# An antibody Fv against a Bacteroides DUF3791 protein

The target was a DUF3791 domain-containing protein from Bacteroides, possibly a single domain of it. Its site combined an N-terminal loop with a helical surface bearing hydrophobic, amide and basic side chains.

Target sequence: MNNQKTNLQMPDVNELNFTIALISEFSKRFNLGQKQAFNYINRFKGMQFLRNHYQSLHTQSFDDAIDDILTVCQHNGGKLK

Starting antibody Fv: VH: QVQLQESGPGLVKPSETLSLTCAVSGYSSLFDYILGWIRQPPGKGLEWIGSIYQIVFTSYNPSLKSRVTISVDTSKNQFSLKLSSVTAADTAVYYCAGGLVYEPDFENWGQGTLVTVSS VL: QSVLTQPPSVSAAPGQKVTISCSGSSSNTAADFFSWYQQLPGTAPKRLIYDNNKRSSGIPDRFSGSKSGTSATLGITGLQTGDEADYYCGTILINGEAVFGGGTKLEIK

Structure prediction before any mutation:
């Protein structure tokens, strides 16, 4: 990624809170610590997906958003089912 | 483009707290980055101290974690290292570094600052 | 729980090529994404390679990286005296901890 052409806007409080809440719900669903959940999602491209698709994901239930993120992770080598 | 610059005292007394700050420019939002501290004792290799991911999630070297705190001040675009109860073994060049959190590694490094622990 | 192992030193003449290895020790926590850093004498490290085989901006193509299993290799061709430096591999483990290899001193003789 070229930092001169990247225009990532500062996330507002709502996106930050959604991100934290989604990781917490992911950790509950898969019985992981919150750091473990973050590391898993991030390693398998799920955090990039969340950042890029926040506008649609936050309108869904956490279960549905987690399903989308899990699918992305699986496609990128993640083993959780 | 991206610049990281360490600042802080170069001399720290044994048992006190080493405190460093890294000023970051060229990142539009610290939320999208891994930010880390790495040290290098004279004549030795690189030792990772700890990192903070997306301004929230910290990870620390297990051998140091009881003495280390990394924090971020988003209003100043800075992040900090505190290392408590220092001894002569903590004498090293301290680097701050950062990279995109989504492909994490340390793309950008500060120039480093020597911290000497001595009476 | 991986330790990244590098040879302590390698040497070659100007114009030749070298490889520097970086071996991980654990398959289940194995590094999947290696970076390589060059540290010229008296300077901060500079990233050469990321994501196993991608060059950082401005790095000439005589520097290359590859990965096989839990091991990574840095290749340098057309060696120049200015390549004399310490080289470190690094990775982020699945638990979020960063690890550096012990470093390899490249001597140009």
């Amino acid at each position: 990624m070229n930092n001169q052409k990247t225009n990532l806007q500062m996330p507002d409080v709502n996106e930050l809170n959604f991100t934290i809440a989604l990781i917490s719900e992911f950790s509950k669903r898969f019985n992981l610590g919150q750091k473990q959940a973050f590391n898993y999602i991030n390693r398998f491209k799920g955090m990039q997906f969340l950042r890029n698709h926040y506008q649609s994901l936050h309108t869904q239930s956490f279960d549905d958003a987690i399903d989308d993120i899990l699918t992305v992770c699986q496609h990128n080598g993640g083993k959780l089912k | 483009q991206v610049q990281l610059q360490e600042s802080g005292p170069g001399l720290v007394k044994p048992s006190e707290t080493l405190s460093l700050t890294c000023a970051v420019s060229g990142y539009s939002s610290l939320f999208d980055y891994i930010l880390g501290w790495i040290r290098q004792p004279p004549g030795k290799g690189l030792e990772w101290i700890g990192s903070i991911y997306q301004i929230v999630f910290t990870s620390y070297n297990p051998s140091l974690k009881s003495r280390v705190t990394i924090s971020v001040d988003t209003s100043k675009n800075q992040f900090s290292l505190k290392l408590s109860s220092v001894t002569a073994a903590d004498t090293a060049v301290y680097y701050c570094a950062g990279g995109l959190v989504y492909e994490p590694d340390f793309e950008n490094w500060g120039q480093g600052t020597l911290v000497t622990v001595s009476s | 729980q991986s330790v990244l192992t590098q040879p302590p030193s390698v040497s070659a003449a100007p114009g030749q090529k070298v490889t520097i290895s970086c071996s991980g020790s654990s398959s289940n926590t194995a590094a999947d994404f290696f970076s390589w850093y060059q540290q010229l004498p008296g300077t901060a490290p500079k990233r050469l390679i990321y994501d196993n085989n991608k060059r950082s901006s401005g790095i000439p193509d005589r520097f290359s990286g590859s990965k096989s299993g839990t091991s990574a290799t840095l290749g340098i061709t057309g060696l120049q005296t200015g390549d004399e430096a310490d080289y470190y591999c690094g990775t982020i483990l699945i638990n979020g901890e960063a690890v550096f290899g012990g470093g390899t001193k490249l001597e140009i003789k």

Residues were numbered sequentially along each chain, not by an antibody convention. All structures and binding outcomes came from prediction rather than measurement. Each trial made one replacement in the working design, the best found so far.

## CDR-H1 and CDR-L3

The first trial made heavy-chain p.Ser28Met, where serine had hydrogen-bonded to the backbone of target Leu8. Carrying it, the binder was predicted to bind worse than the working design. Methionine only grazed target Asn7, Leu8 and Gln9, probably a poor exchange for a hydrogen bond.

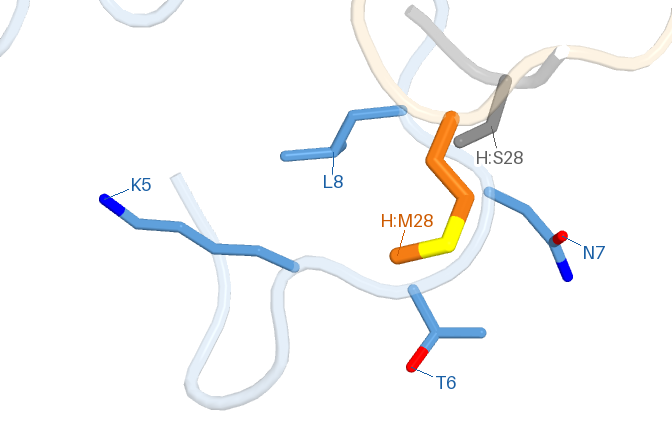
Heavy-chain p.Ser28Met near target Asn7 and Leu8, with the old side chain gray, the new one orange and target residues blue. The close-ups each come from a single predicted structure, whose polar contacts are dashed; some don't hold up in repeat predictions, and the text doesn't count them.

Heavy-chain p.Asp32Ala removed a carboxylate that had formed a salt bridge with target Arg51, while the residue also lay against target Leu8. With alanine in place, predicted binding fell far below that of the working design. No reliable pose emerged, so the lost charge pairing was only a plausible cause.

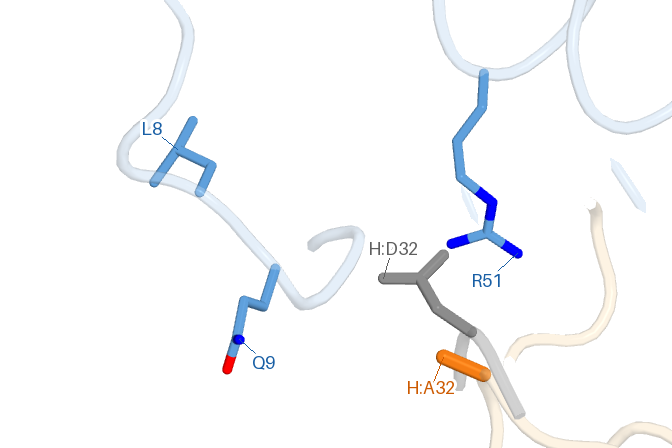
Heavy-chain p.Asp32Ala with target Leu8, Gln9 and Arg51.

Light-chain p.Asn95His altered a residue whose backbone had hydrogen-bonded to target Asn39. Its computed effect on binding was strongly unfavorable. The complex could not be modelled with confidence, and the old contact offered little explanation, since histidine has the same backbone groups.

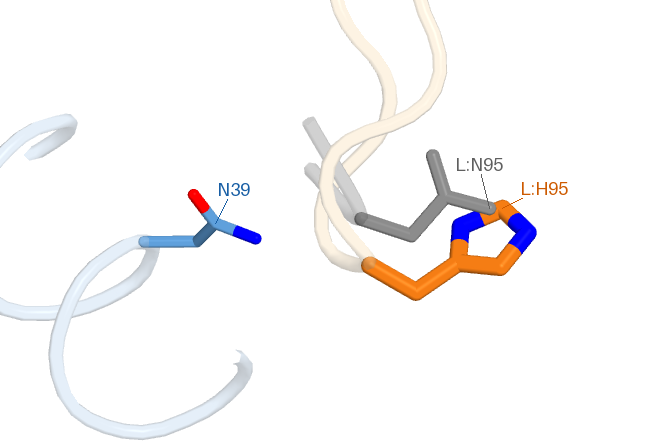
Light-chain p.Asn95His with target Asn39.

## CDR-H2 and neighboring CDR-H1

Heavy-chain p.Gln54Ser shortened a side chain that had rested on target Phe38. The outcome was a predicted gain in binding, and the variant became the working design. Serine scarcely reached Phe38, and heavy-chain Asp32 lost contact with target Leu8. With no contact added, relief of crowding was a possible reason.

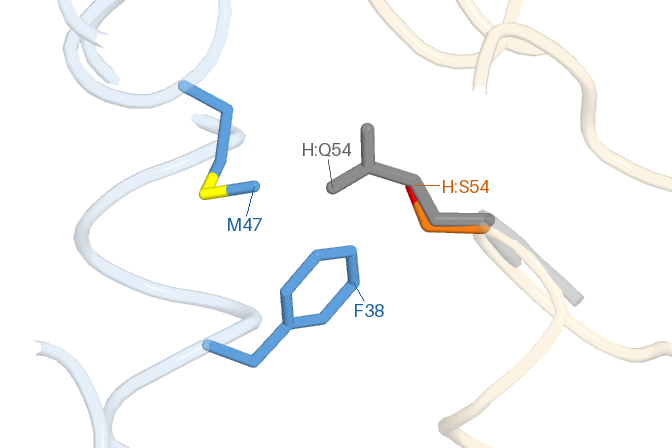
Heavy-chain p.Gln54Ser with target Phe38 and Met47.

Heavy-chain p.Phe57Ile replaced a ring that had lain against target Ile23, Gln34, Lys35 and Phe38. Carrying isoleucine, the binder was expected to bind less well than the working design. It kept Lys35 and Phe38 but lost Ile23 and Gln34, suggesting that this patch needed the ring's reach as well as hydrophobicity.

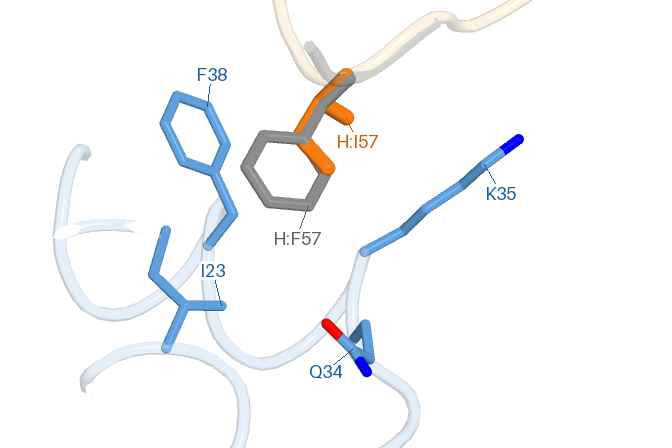
Heavy-chain p.Phe57Ile with target Ile23, Gln34, Lys35 and Phe38.

Heavy-chain p.Ser28Phe returned to the serine bonded to the backbone of target Leu8. With it in place, the modelled binder underperformed the working design. The pose shifted: phenylalanine met Leu8 and made backbone hydrogen bonds with target Asn7 and Gln9, while heavy-chain Val24 and Tyr27 also engaged that loop. However, heavy-chain Tyr102 left target Arg51, and light-chain Asn95 lost its bond to target Asn39. Accommodating bulk at the loop apparently cost contacts on the helices.

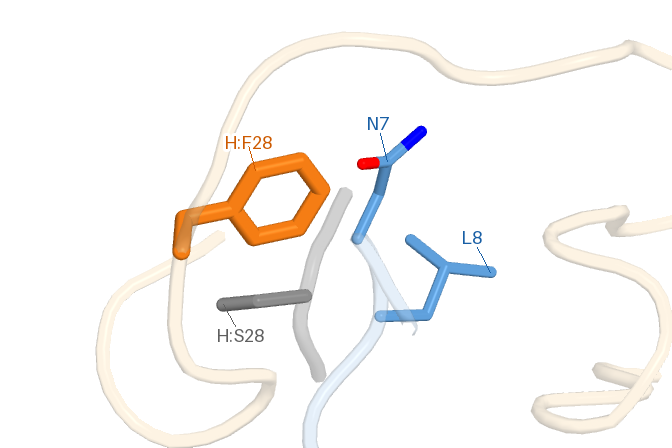
Heavy-chain p.Ser28Phe with target Asn7 and Leu8.

## The light-chain loops

Light-chain p.Phe33Val changed a residue that had only brushed target Arg43. Its predicted effect was favorable, and it joined heavy-chain Ser54 in the working design. Valine touched Arg43 just as lightly, so the contacts did not explain the gain.

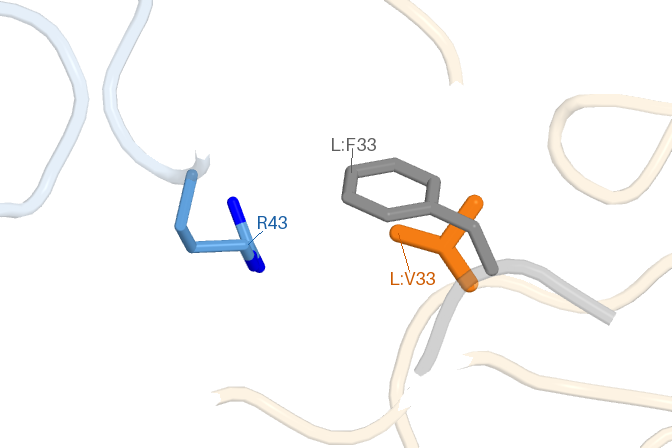
Light-chain p.Phe33Val with target Arg43.

Light-chain p.Gly96Leu added a side chain where glycine had hardly met target Asn39. The result was a computed gain in binding, and this replacement was also carried forward. Leucine nestled against target Lys35, Phe38 and Asn39, probably filling vacant space. The pose shifted, breaking the bond from light-chain Asn95 to Asn39. Meanwhile heavy-chain Val24 reached target Leu8, and heavy-chain Gly26 and Ser28 formed backbone hydrogen bonds with target Thr6 and Gln9, respectively.

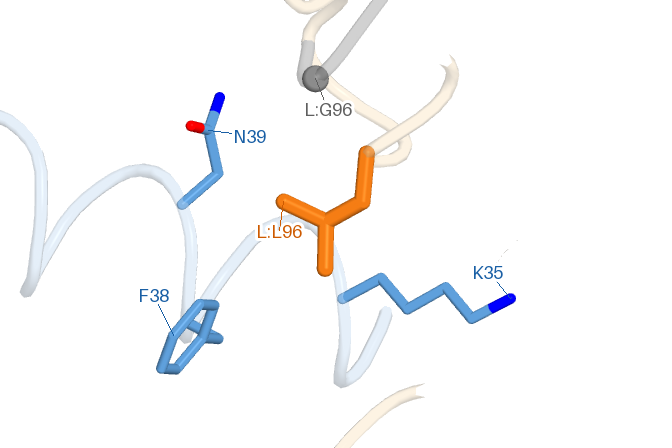
Light-chain p.Gly96Leu with target Lys35, Phe38 and Asn39.

## The tip of CDR-H2

Heavy-chain p.Ser54Tyr enlarged the serine, which by then sat against target Phe38. Carrying tyrosine, the binder was predicted to bind far worse than the working design. The ring contacted target Phe38 and Met47 and hydrogen-bonded to target Asn42, but heavy-chain Val24, Gly26 and Ser28 lost their holds on the target's loop. As serine had also outdone glutamine, the position seemed to favor a small residue.

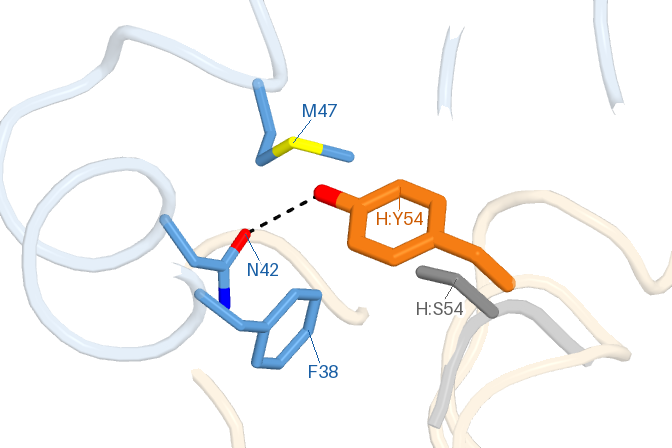
Heavy-chain p.Ser54Tyr with target Phe38, Asn42 and Met47.

Heavy-chain p.Ile55Arg put a charge where isoleucine had covered target Met10 and Pro11. With arginine in place, the binder fell far short of the working design in the prediction. Arginine merely skimmed target Met10 and Leu16. Heavy-chain Val101 gained target Phe38, but heavy-chain Val24, Gly26 and Leu30 lost loop contacts. A long, charged side chain probably suited this nonpolar patch poorly.

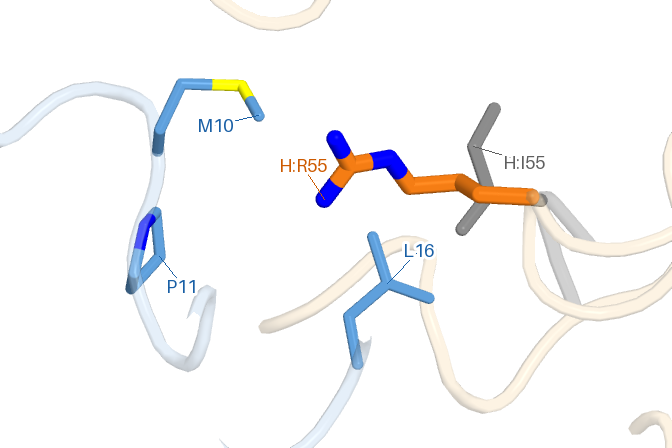
Heavy-chain p.Ile55Arg with target Met10, Pro11 and Leu16.

## CDR-L3

Light-chain p.Leu93Asp altered a residue in marginal contact with target Asn39. Its computed effect on binding was negligible, and leucine was retained. Aspartate stayed equally peripheral, which probably explained the tolerance, although light-chain Asn95 gained a hydrogen bond to target Gln36.

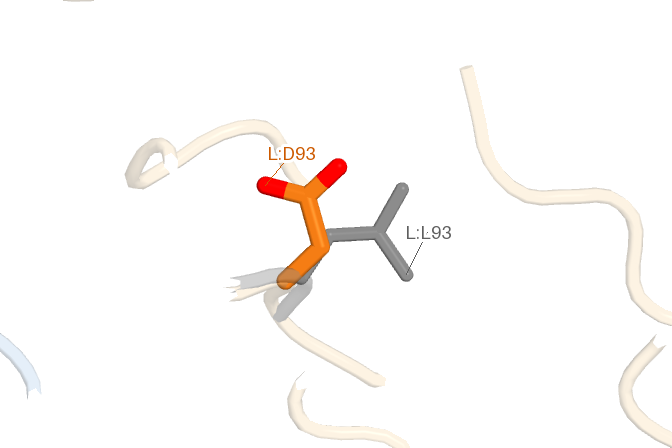
Light-chain p.Leu93Asp, with no target residue near enough to be drawn.

Light-chain p.Leu96Phe replaced the leucine lying against target Lys35, Phe38 and Asn39. The outcome was a large predicted loss of binding. Phenylalanine kept Phe38 and Asn39 but not Lys35, and the pose shifted, undoing the loop contacts of heavy-chain Val24, Gly26 and Ser28. A space that glycine left empty and leucine filled seemed unable to take a rigid ring.

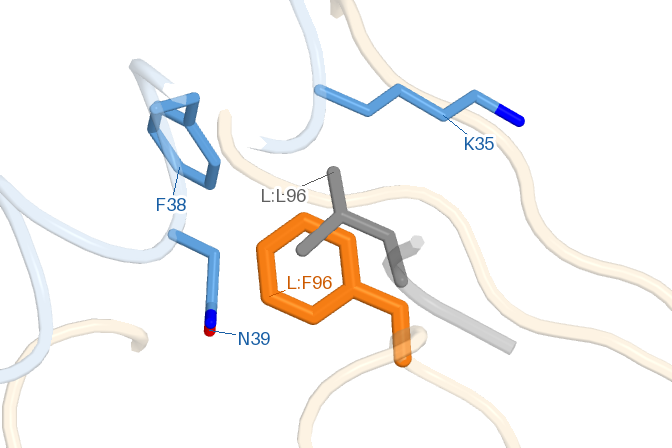
Light-chain p.Leu96Phe with target Lys35, Phe38 and Asn39.

## CDR-H1

Heavy-chain p.Ser28Thr added a methyl group to the serine, whose backbone was now bonded to that of target Gln9. Carrying it, the binder was expected to bind much like the working design, which stayed unchanged. Threonine kept that bond and contacted target Thr6, while heavy-chain Gly26 lost its backbone bond to Thr6. Unlike methionine and phenylalanine earlier, a small hydroxyl-bearing residue apparently fitted.

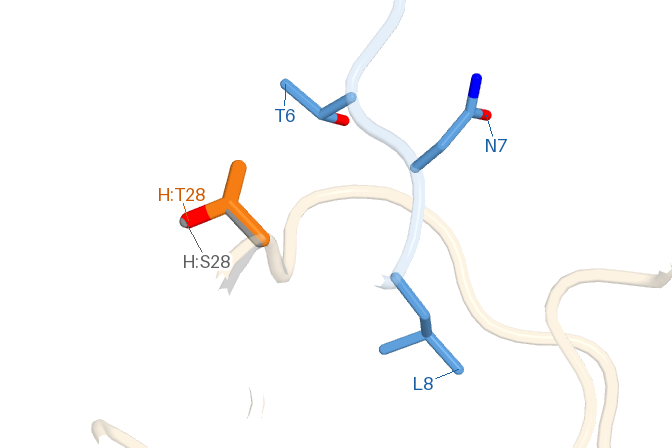
Heavy-chain p.Ser28Thr with target Thr6, Asn7 and Leu8.

Heavy-chain p.Phe31Trp enlarged a ring seated among target Pro11, Glu15, Leu16, Thr19 and Arg51. With tryptophan in place, the modelled binder roughly matched the working design, and phenylalanine was kept. Tryptophan touched the same residues, perhaps offsetting losses elsewhere: the heavy-chain Asp32 salt bridge to Arg51, the heavy-chain Gly26 bond to target Thr6, and the heavy-chain Val56 contact with target Ile20.

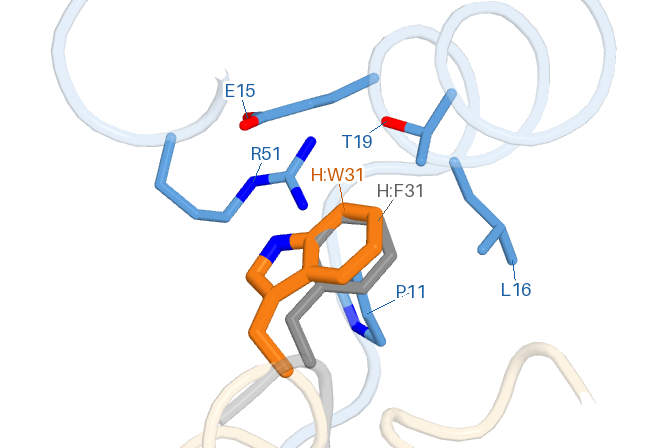
Heavy-chain p.Phe31Trp with target Pro11, Glu15, Leu16, Thr19 and Arg51.

## The light-chain rim

Light-chain p.Asp32Phe removed a salt bridge to target Arg43. Its predicted effect on binding was essentially neutral, and it was not adopted. Phenylalanine made only glancing contact with Arg43. The bridge evidently contributed little, as is common for charge pairs exposed to water.

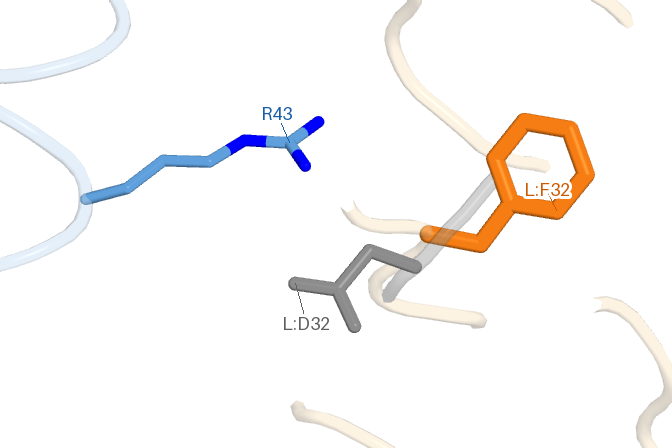
Light-chain p.Asp32Phe with target Arg43.

Light-chain p.Ile94Asn changed a residue that had leaned on target Gln36 and hydrogen-bonded through its backbone to target Asn39. The outcome was no real change in computed binding, and isoleucine remained. Asparagine lightly touched target Lys35, Gln36 and Asn39, suggesting that the original contacts were dispensable.

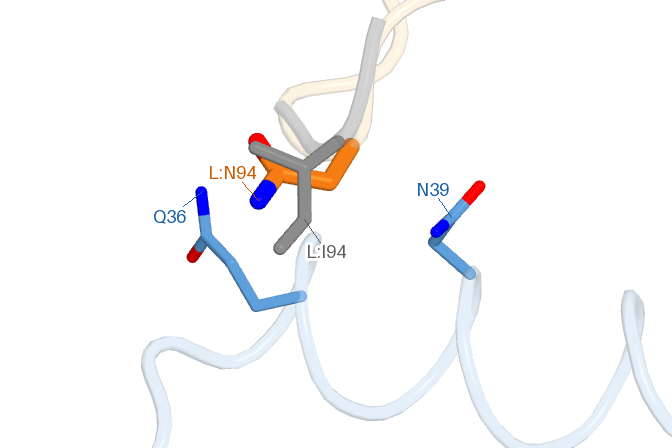
Light-chain p.Ile94Asn with target Gln36 and Asn39.

## CDR-H1 against the helices

Heavy-chain p.Phe31Asp substituted a carboxylate for the ring among target Pro11, Glu15, Leu16, Thr19 and Arg51. Carrying it, the binder was predicted to bind far worse than the working design. Aspartate formed a salt bridge with Arg51 but otherwise kept only Pro11. Heavy-chain Ile55 and Val56 picked up Leu16, while heavy-chain Val24, Gly26 and Leu30 lost loop contacts. Given that tryptophan was tolerated, broad aromatic coverage probably mattered more here than charge pairing.

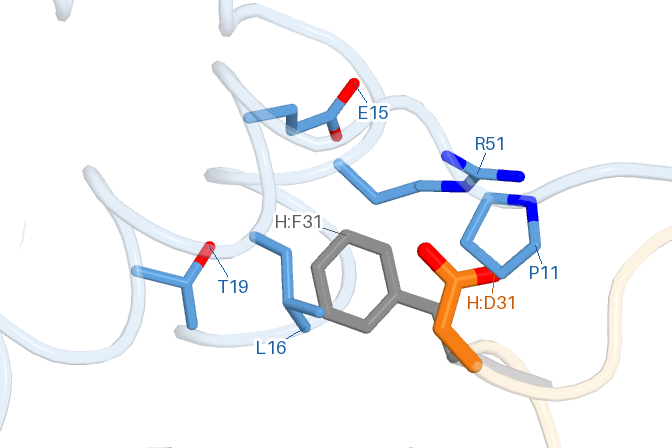
Heavy-chain p.Phe31Asp with target Pro11, Glu15, Leu16, Thr19 and Arg51.

## The whole interface

The best design combined heavy-chain p.Gln54Ser with light-chain p.Phe33Val and p.Gly96Leu. It was predicted to bind far better than the starting Fv, with a confidently modelled interface.

Final sequence: VH: QVQLQESGPGLVKPSETLSLTCAVSGYSSLFDYILGWIRQPPGKGLEWIGSIYSIVFTSYNPSLKSRVTISVDTSKNQFSLKLSSVTAADTAVYYCAGGLVYEPDFENWGQGTLVTVSS VL: QSVLTQPPSVSAAPGQKVTISCSGSSSNTAADVFSWYQQLPGTAPKRLIYDNNKRSSGIPDRFSGSKSGTSATLGITGLQTGDEADYYCGTILINLEAVFGGGTKLEIK

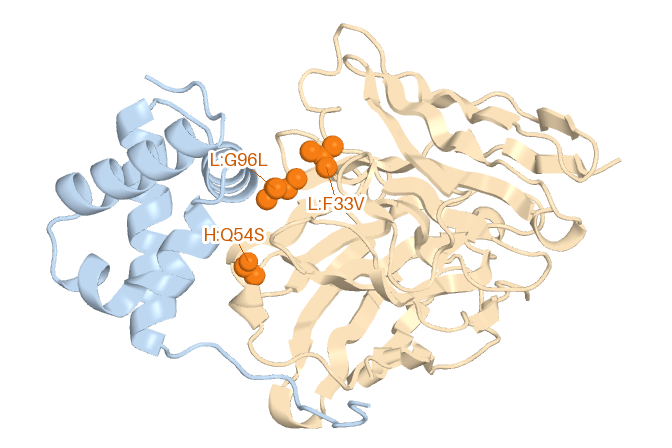
The final complex, with the target pale blue, the binder pale orange and side chains differing from the start as orange spheres.

The predictions favored hydrophobic side chains sized to their sites. Heavy-chain position 31 called for an aromatic ring by target Pro11 and Leu16, and position 55 for isoleucine over target Met10 and Pro11. Around target Phe38, the preferred set was phenylalanine at heavy-chain 57, a small serine at heavy-chain 54 and leucine at light-chain 96. Valine was preferred to phenylalanine at light-chain 33, for unclear reasons.

Among polar residues, the predictions favored serine or threonine at heavy-chain 28, aspartate at heavy-chain 32 facing target Arg51, and asparagine over histidine at light-chain 95. Light-chain positions 32, 93 and 94 tolerated the changes tried.

The replacements to avoid were charges at heavy-chain 31 and 55, bulk at heavy-chain 28 and 54, and an aromatic ring at light-chain 96. New local contacts counted for little in the predictions when the heavy chain also lost its hold on the target's N-terminal loop.